Designing a nanobody against an ABM domain-containing protein

The starting design was a 119-residue nanobody (VHH) that sat against a mostly helical patch of an ABM domain-containing protein from unclassified Nitrospirota. The target sequence may represent one domain of that protein. All structures and binding effects described here were predicted by computation, and none was measured in a laboratory.

Target sequence: MFAGFQTFECKQGKKFEMVMLWNSAILPELAKQSGCKGGLLLVDPESNKCMGIELWDDDVAASSFDTNGSFQKLAAKLTPVVTAPPERRQLQVMAQNVTQGT

Starting design: EVQLVESGGGVVQPGGSLRLSCAASGSISSSNLLAWYRQAPGKQRELVALIVLLNGPASADSVKGRFTISRVNAKDTVYLQMNSLRPEDTALYYCYMLERRGRIYSKYWGQGTLVTVSS

Co-folded model of the target and the binder:
């Protein structure tokens, strides 16, 4: 299992819009991506710092999300609410205990 | 399909309070997101308050400390408690629910309830 790990800062006063965009636009589009296992938005309650996580079956699925332009398309939807484009890194998942719904 | 019906809107003086209700025709306990939006005449729809998953409520800066979203899962109902109302809070208020079933996301909107704040 591989993860895309995104870091970005939310514009002042835009945390609500960030959360709404992730839930209503980003997560539904991630669910359509081949090999996507899920996604998380993490928001620091004490700052404007945010982290996005997308989970993938393998390194090919995780890499294809970037190289096929899908990440850039989704990240562009966040332009009104971020101070700069999200920075994305691909990482290997080496431990987890997240319960998946069926 | 879930239907959302808002109620509790009306006319109130500045400084007053109202509680909006949003009755859902289906379960809200598994919703990914519950929210209230508002739309003032001539303006775009604005997010006011939300609950994500099992998290506590959060409100927009413009209404922070004055408006609080809540949910009662046993009644399949979402509430918006509005205190210290101001003329700029005059708008049509909409309930919103985002539901996830596996990989499918469904978005539900109510028809709205009108709140008028005037002296």

Residues are numbered sequentially along each chain, without an antibody numbering scheme. At one end of the site, the target's F16 lay against binder residues L47 and A60 of the framework and L50 and A58 of CDR2. The target's M20 met L33 of CDR1, Y37 and L47 of the framework, and Y96 of CDR3, while the target's N23 met L33 and L98.

The binder's CDR3 covered the other end. Y105 rested on the target's L27, P28 and A31, and K107 made a hydrogen bond to the backbone of the target's S24. R103 touched the target's A31 and made hydrogen bonds to the backbone of A31, Q33 and C36.

Each trial edited the best design so far, called the parent sequence, and was compared with it. Every edit refers to a binder position.

Trial 1. Y105I was, as I read the prediction, a loss for binding. In the parent sequence, this CDR3 tyrosine lay across the target's L27, P28 and A31, whereas the variant could not be placed on the target with confidence. Isoleucine is hydrophobic but shorter and branched, so this patch may have needed the reach and flat face of a ring. The edit was dropped.

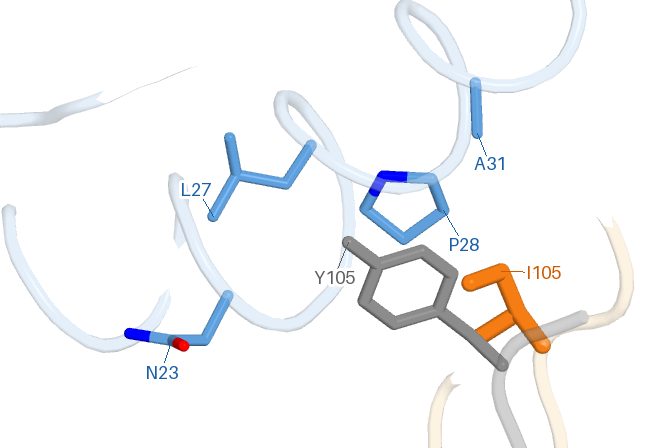
Y105I beside target residues N23, L27, P28 and A31, with the old side chain in gray, the new one in orange and the target's residues in blue. Only one of the repeated predictions is pictured each time, with dashes for its possible hydrogen bonds; some don't hold up in repeat predictions, and the text doesn't count them.

Trial 2. V52K/R103K was flagged as lowering predicted affinity. V52 in CDR2 had only grazed the target's V19 and N23, while R103 in CDR3 had bonded to the backbone of the target's A31, Q33 and C36. No reliable binding arrangement emerged for the variant. Lysine keeps arginine's charge but lacks the broad guanidinium group that can bridge several carbonyls, and at 52 it put a charge near a nonpolar valine. Either edit could have been responsible, and neither was kept.

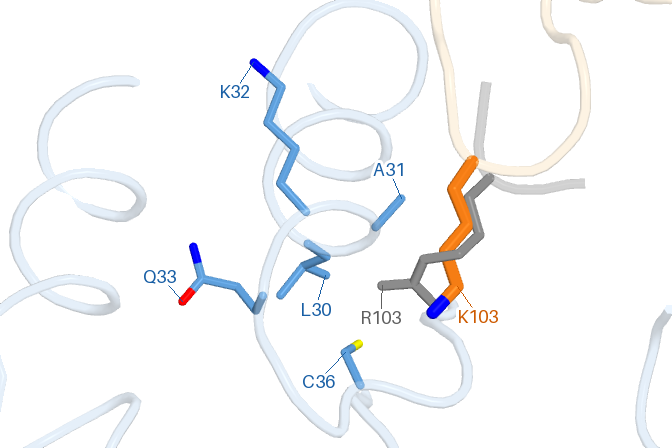
R103K with target residues L30, A31, K32, Q33 and C36.

Trial 3. For V52T/K107Y, the predicted direction of binding was downward. The variant's position on the target was uncertain, so only the old contacts offered clues. Threonine is close in shape to valine, a mild change at the lightly engaged position 52. Tyrosine at 107 removed the flexible CDR3 lysine that had bonded to the backbone of the target's S24. That seemed the likelier cause, though the edits were not separated, and both were discarded.

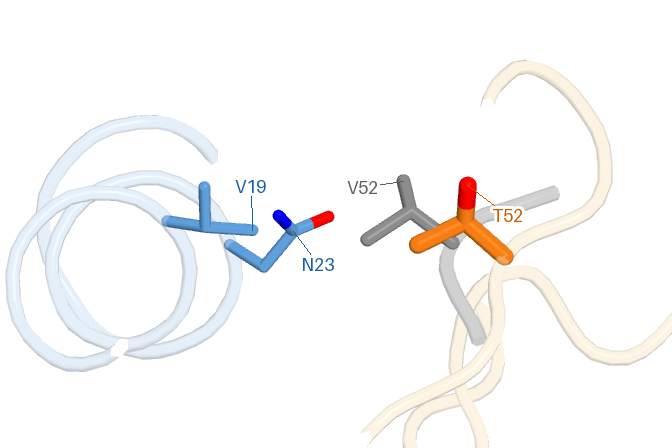
V52T near target residues V19 and N23, with the variant laid onto the earlier design's pose.

Trial 4. Predicted affinity for the L98S variant went down. The CDR3 leucine had rested against the target's N23, near the middle of the site, and with serine the model found no dependable fit. Although asparagine is polar, a small hydroxyl-bearing side chain apparently could not replace the nonpolar bulk beside it. Leucine stayed.

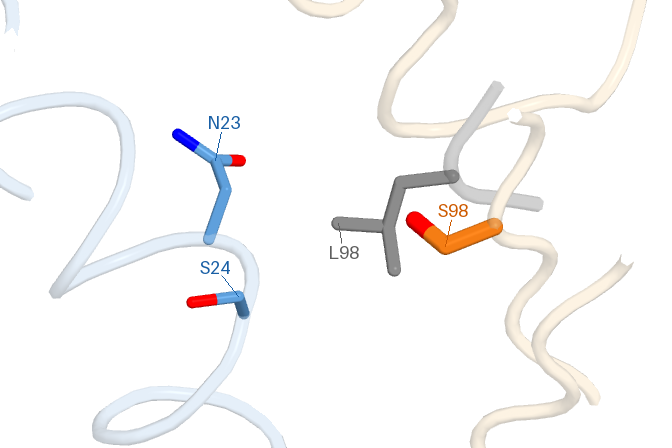
L98S with target residues N23 and S24.

Trial 5. Y105N was assessed, and the binder was predicted to underperform the parent sequence. Tyrosine's contacts with the target's L27, P28 and A31 gave way to an unresolved binding arrangement. Those three side chains offer an amide no hydrogen-bond partners, and asparagine probably covered too little of their surface. The edit was not kept.

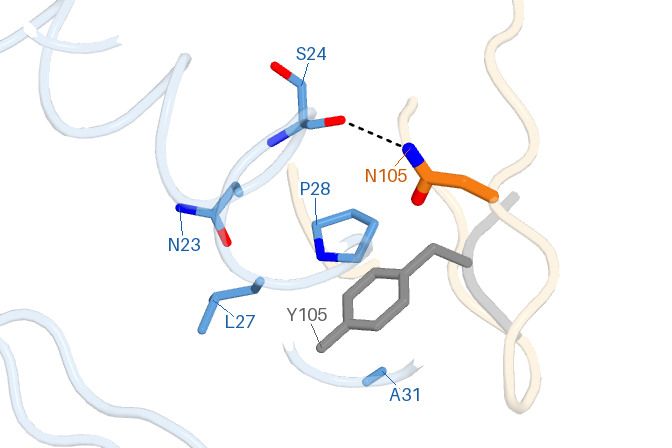
Y105N with target residues N23, S24, L27, P28 and A31.

Trial 6. The binder with Y105D was a weaker predicted hit than the parent sequence. Again the ring over the target's L27, P28 and A31 was gone, and the complex could not be modelled confidently. Burying a carboxylate against nonpolar groups is costly, but uncharged replacements had also fared worse, so the missing ring was the simpler explanation. The parent sequence stood.

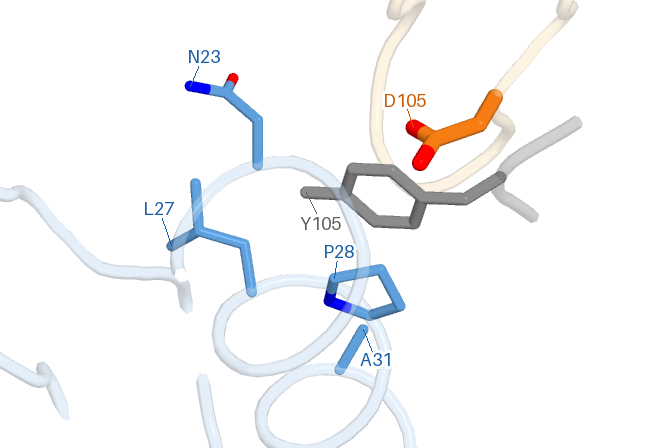
Y105D with target residues N23, L27, P28 and A31.

Trial 7. N32Q was, on my reading of the model, a gain for binding. The CDR1 asparagine had only brushed the target's N23, whereas glutamine formed a hydrogen bond with it. Glutamine carries the same amide on a chain one carbon longer, which plausibly supplied the missing reach. Amides pair well because each can both donate and accept a hydrogen bond. This variant became the parent sequence.

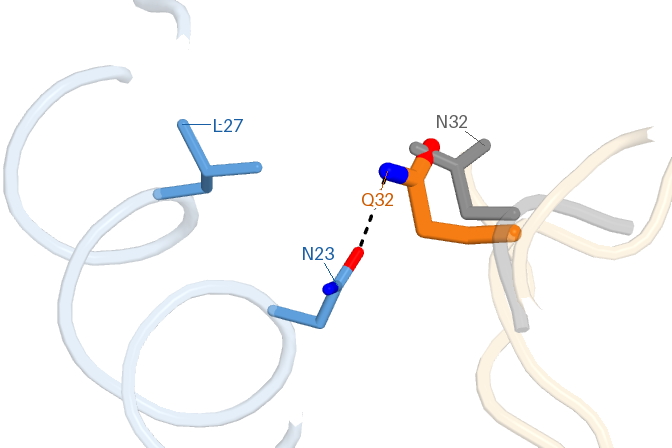
N32Q with target residues N23 and L27.

Trial 8. L98F was flagged for a large drop in predicted affinity. Leucine had fitted against the target's N23, but the phenylalanine variant had no trustworthy placement. Together with L98S, this suggested a space of limited size, which serine underfilled and a rigid aromatic ring crowded. The edit was dropped.

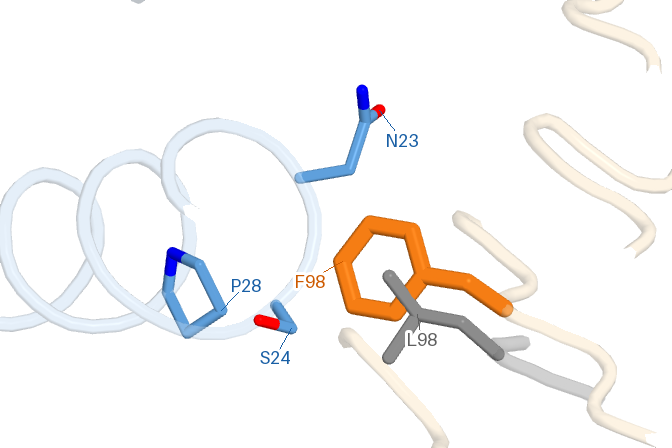
L98F with target residues N23, S24 and P28.

Trial 9. With R103F, modelled binding moved downward. Phenylalanine still touched the target's A31 and also lay against C36, K37 and G38, but arginine's hydrogen bonds to the backbone of A31, Q33 and C36 disappeared. Where a helix gives way to a loop, backbone carbonyls are often free to accept hydrogen bonds, and a phenyl ring has no conventional donor for them. The new surface contact apparently did not make up the loss, so arginine stayed.

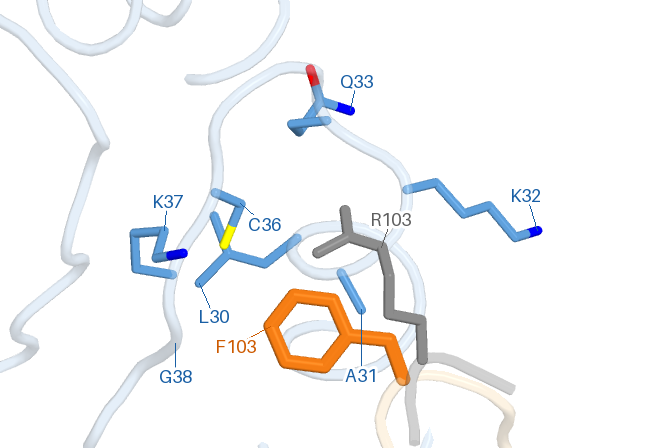
R103F with target residues L30, A31, K32, Q33, C36, K37 and G38.

Trial 10. Predicted affinity for the A58M variant went up. Alanine in CDR2 had touched only the target's F16, while methionine kept that contact and reached V19 as well. A long, flexible, nonpolar side chain can mould itself to neighbouring residues on a helix, and it probably buried hydrophobic surface that alanine had left open. A58M joined N32Q in the parent sequence.

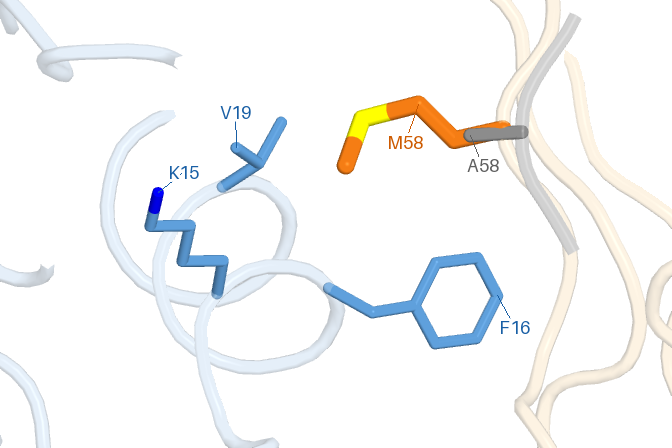
A58M with target residues K15, F16 and V19.

Trial 11. On assessment, the L33Y binder was expected to underperform the parent sequence. Tyrosine at this CDR1 position met the target's M20 and N23, just as leucine had. Elsewhere, however, the binder's Y37 lost contact with M20, L98 with N23, and the side chain of R103 no longer nestled against A31. The larger ring may have wedged the surfaces apart, keeping its own contacts at its neighbours' expense. It was not carried forward.

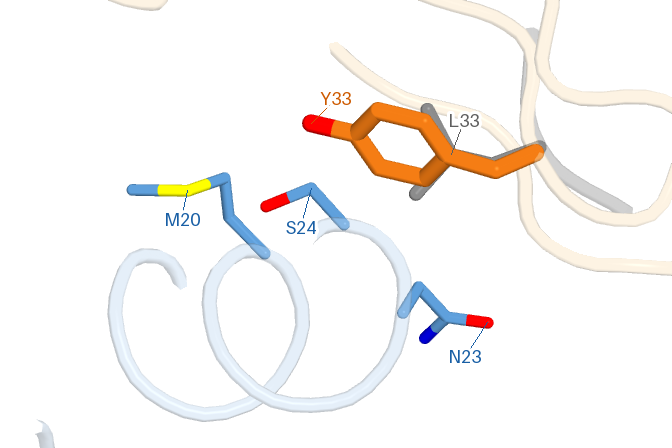
L33Y with target residues M20, N23 and S24.

Trial 12. The binder with L33N/Y105N was a far weaker predicted hit than the parent sequence. The pair removed nonpolar cover from two places, the target's M20 and N23 under L33 and its L27, P28 and A31 under Y105, and no convincing complex emerged. Y105N alone had already fared worse in an earlier background. L33N may have deepened the loss, but it was not tested alone. Both edits were discarded.

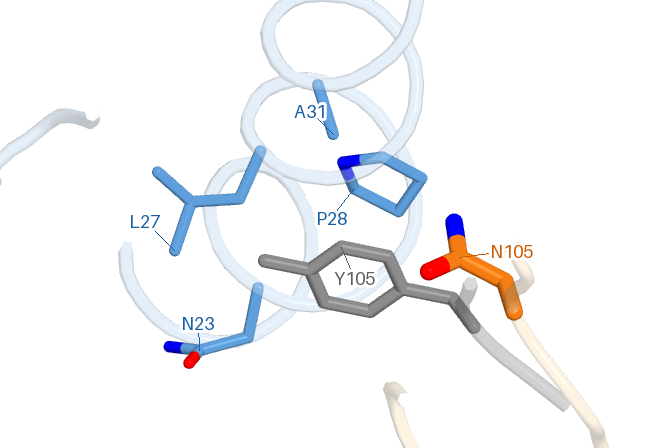
Y105N near target residues N23, L27, P28 and A31, with the variant laid onto the earlier design's pose.

Trial 13. Y96M/Y105N was, as I interpret the prediction, a loss for binding. In this parent sequence, Y96 of CDR3 only skimmed the target's S24, and methionine instead settled against M20. Asparagine at 105 kept contact with the target's P28 but gave up L27 and A31.

The changes spread further. The binder's M58 gained contact with K15, L98 gained S24, and R100 bonded to the backbone of N23. Meanwhile, R103 lost its close fit against A31 and its bond to the Q33 backbone, and K107 lost its bond to the S24 backbone. This suggested that CDR3 had shifted without the ring at 105, although the effect of Y96M could not be isolated. Neither edit was kept.

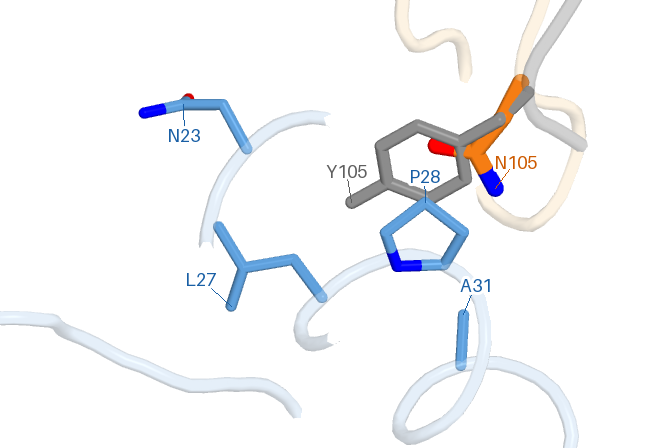
Y105N with target residues N23, L27, P28 and A31.

Trial 14. V52T/L98I was flagged as raising predicted affinity. V52 had by now come to rest against the target's N23, and threonine made only glancing contact with V19 and N23. Isoleucine at 98 retained N23 and added S24, and the binder's K107 also drew close against S24. Isoleucine has leucine's size with different branching, consistent with a space that suited neither serine nor phenylalanine. The contacts pointed toward L98I, but credit could only go to the pair, and both entered the parent sequence.

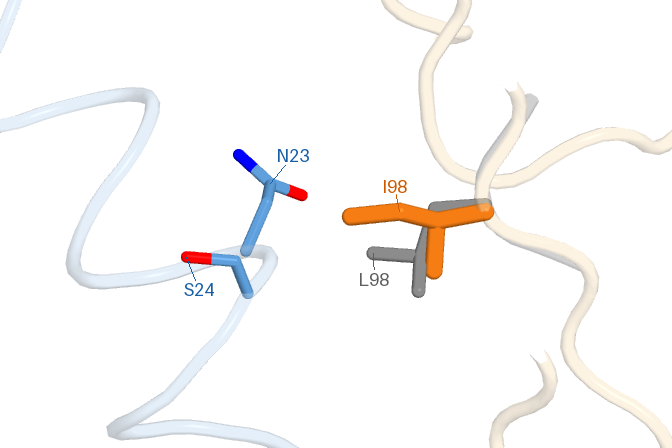
L98I with target residues N23 and S24.

Trial 15. For P57A/S106N, the computed trend in binding was downward. Neither position 57 in CDR2 nor 106 in CDR3 touched the target consistently, before or after. Elsewhere, the binder's M58 gained contact with K15, and R103 exchanged its bond to the backbone of C36 for one to K32. Removing a proline can loosen a loop, but the contacts did not clearly explain this result. The pair was dropped.

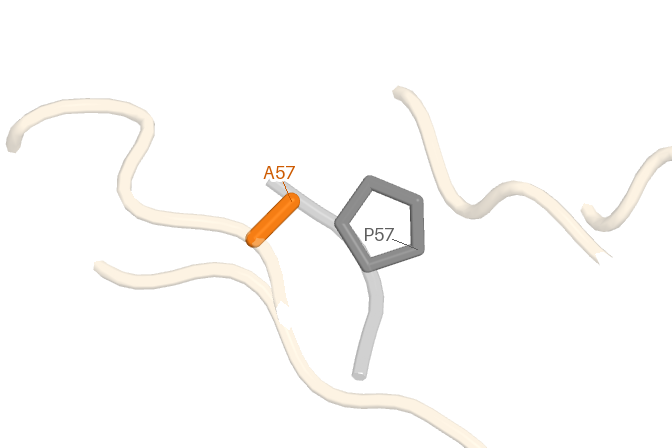
P57A, with no target residue close enough to be drawn.

Trial 16. Predicted affinity for the Y105Q variant went down sharply. Glutamine made a hydrogen bond to the backbone of the target's S24 and kept contact with P28, but left L27 and A31 uncovered. The binder's R103 also lost its close fit against A31 and its bonds to the backbone of Q33 and C36. As in trial 13, replacing the tyrosine coincided with a poorer fit for the arginine, suggesting that the ring helped hold this part of CDR3 in place. Tyrosine stayed.

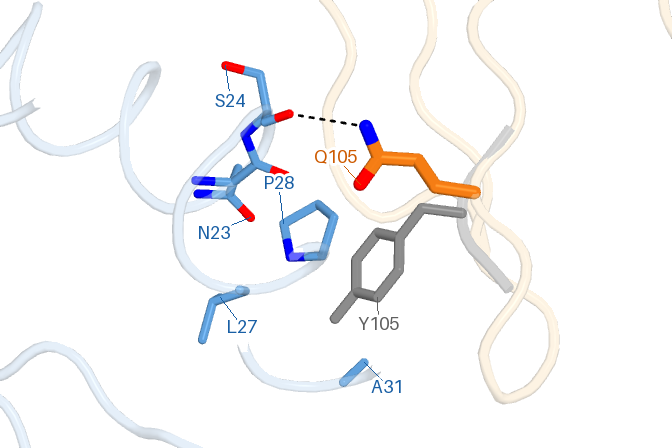
Y105Q with target residues N23, S24, L27, P28 and A31.

Trial 17. Assessed against the parent sequence, the L53N/S106N binder was predicted to perform about the same. Positions 53 in CDR2 and 106 in CDR3 had no lasting contact with the target in either design, which fitted the neutral result. Since S106N was tolerated here, P57A became the likelier cause of the loss in trial 15, though it was never tested alone. The parent sequence was unchanged.

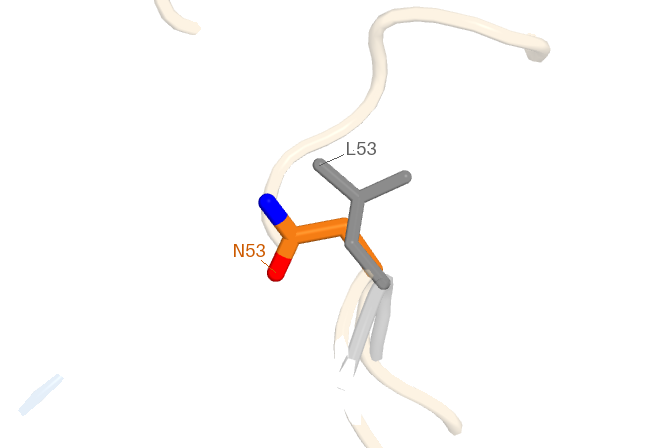
L53N, with no target residue close enough to be drawn.

The best design overall came from trial 14 and carried N32Q/V52T/A58M/L98I. It was predicted to bind far better than the starting design, and its interface was modelled with confidence.

Final design: EVQLVESGGGVVQPGGSLRLSCAASGSISSSQLLAWYRQAPGKQRELVALITLLNGPMSADSVKGRFTISRVNAKDTVYLQMNSLRPEDTALYYCYMIERRGRIYSKYWGQGTLVTVSS

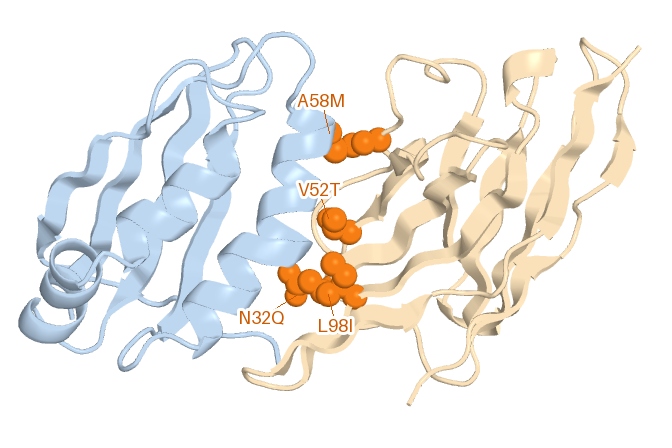
The whole final complex, with the target in pale blue, the binder in pale orange and the side chains that differ from the start as orange spheres.

What the predictions favored against this target was close nonpolar cover along its helical surface, with hydrogen bonds at a few specific points. Around the target's F16, V19 and M20, the binder's L33, Y37, L47, L50, A60 and Y96 formed that cover, and the longer methionine at 58 extended it. Of these positions, 37, 47, 50 and 60 were never varied. Around the target's N23 and S24, the predictions favored glutamine at binder position 32 for its hydrogen bond and medium-sized aliphatic residues at 33 and 98. Isoleucine at 98 was favored together with threonine at 52.

In CDR3, the predictions favored tyrosine at 105 over the target's L27, P28 and A31, and arginine at 103 to bond with the backbone of A31, Q33 and C36. Lysine at 107 also seemed worth keeping for its bond to S24, though it was only changed as part of a pair. They argued against aromatic bulk at 33 or 98, a small polar residue at 98, trading the donors at 103 for a phenyl ring, and any of the nonaromatic replacements tried at 105. Edits away from the contact surface brought no predicted gain.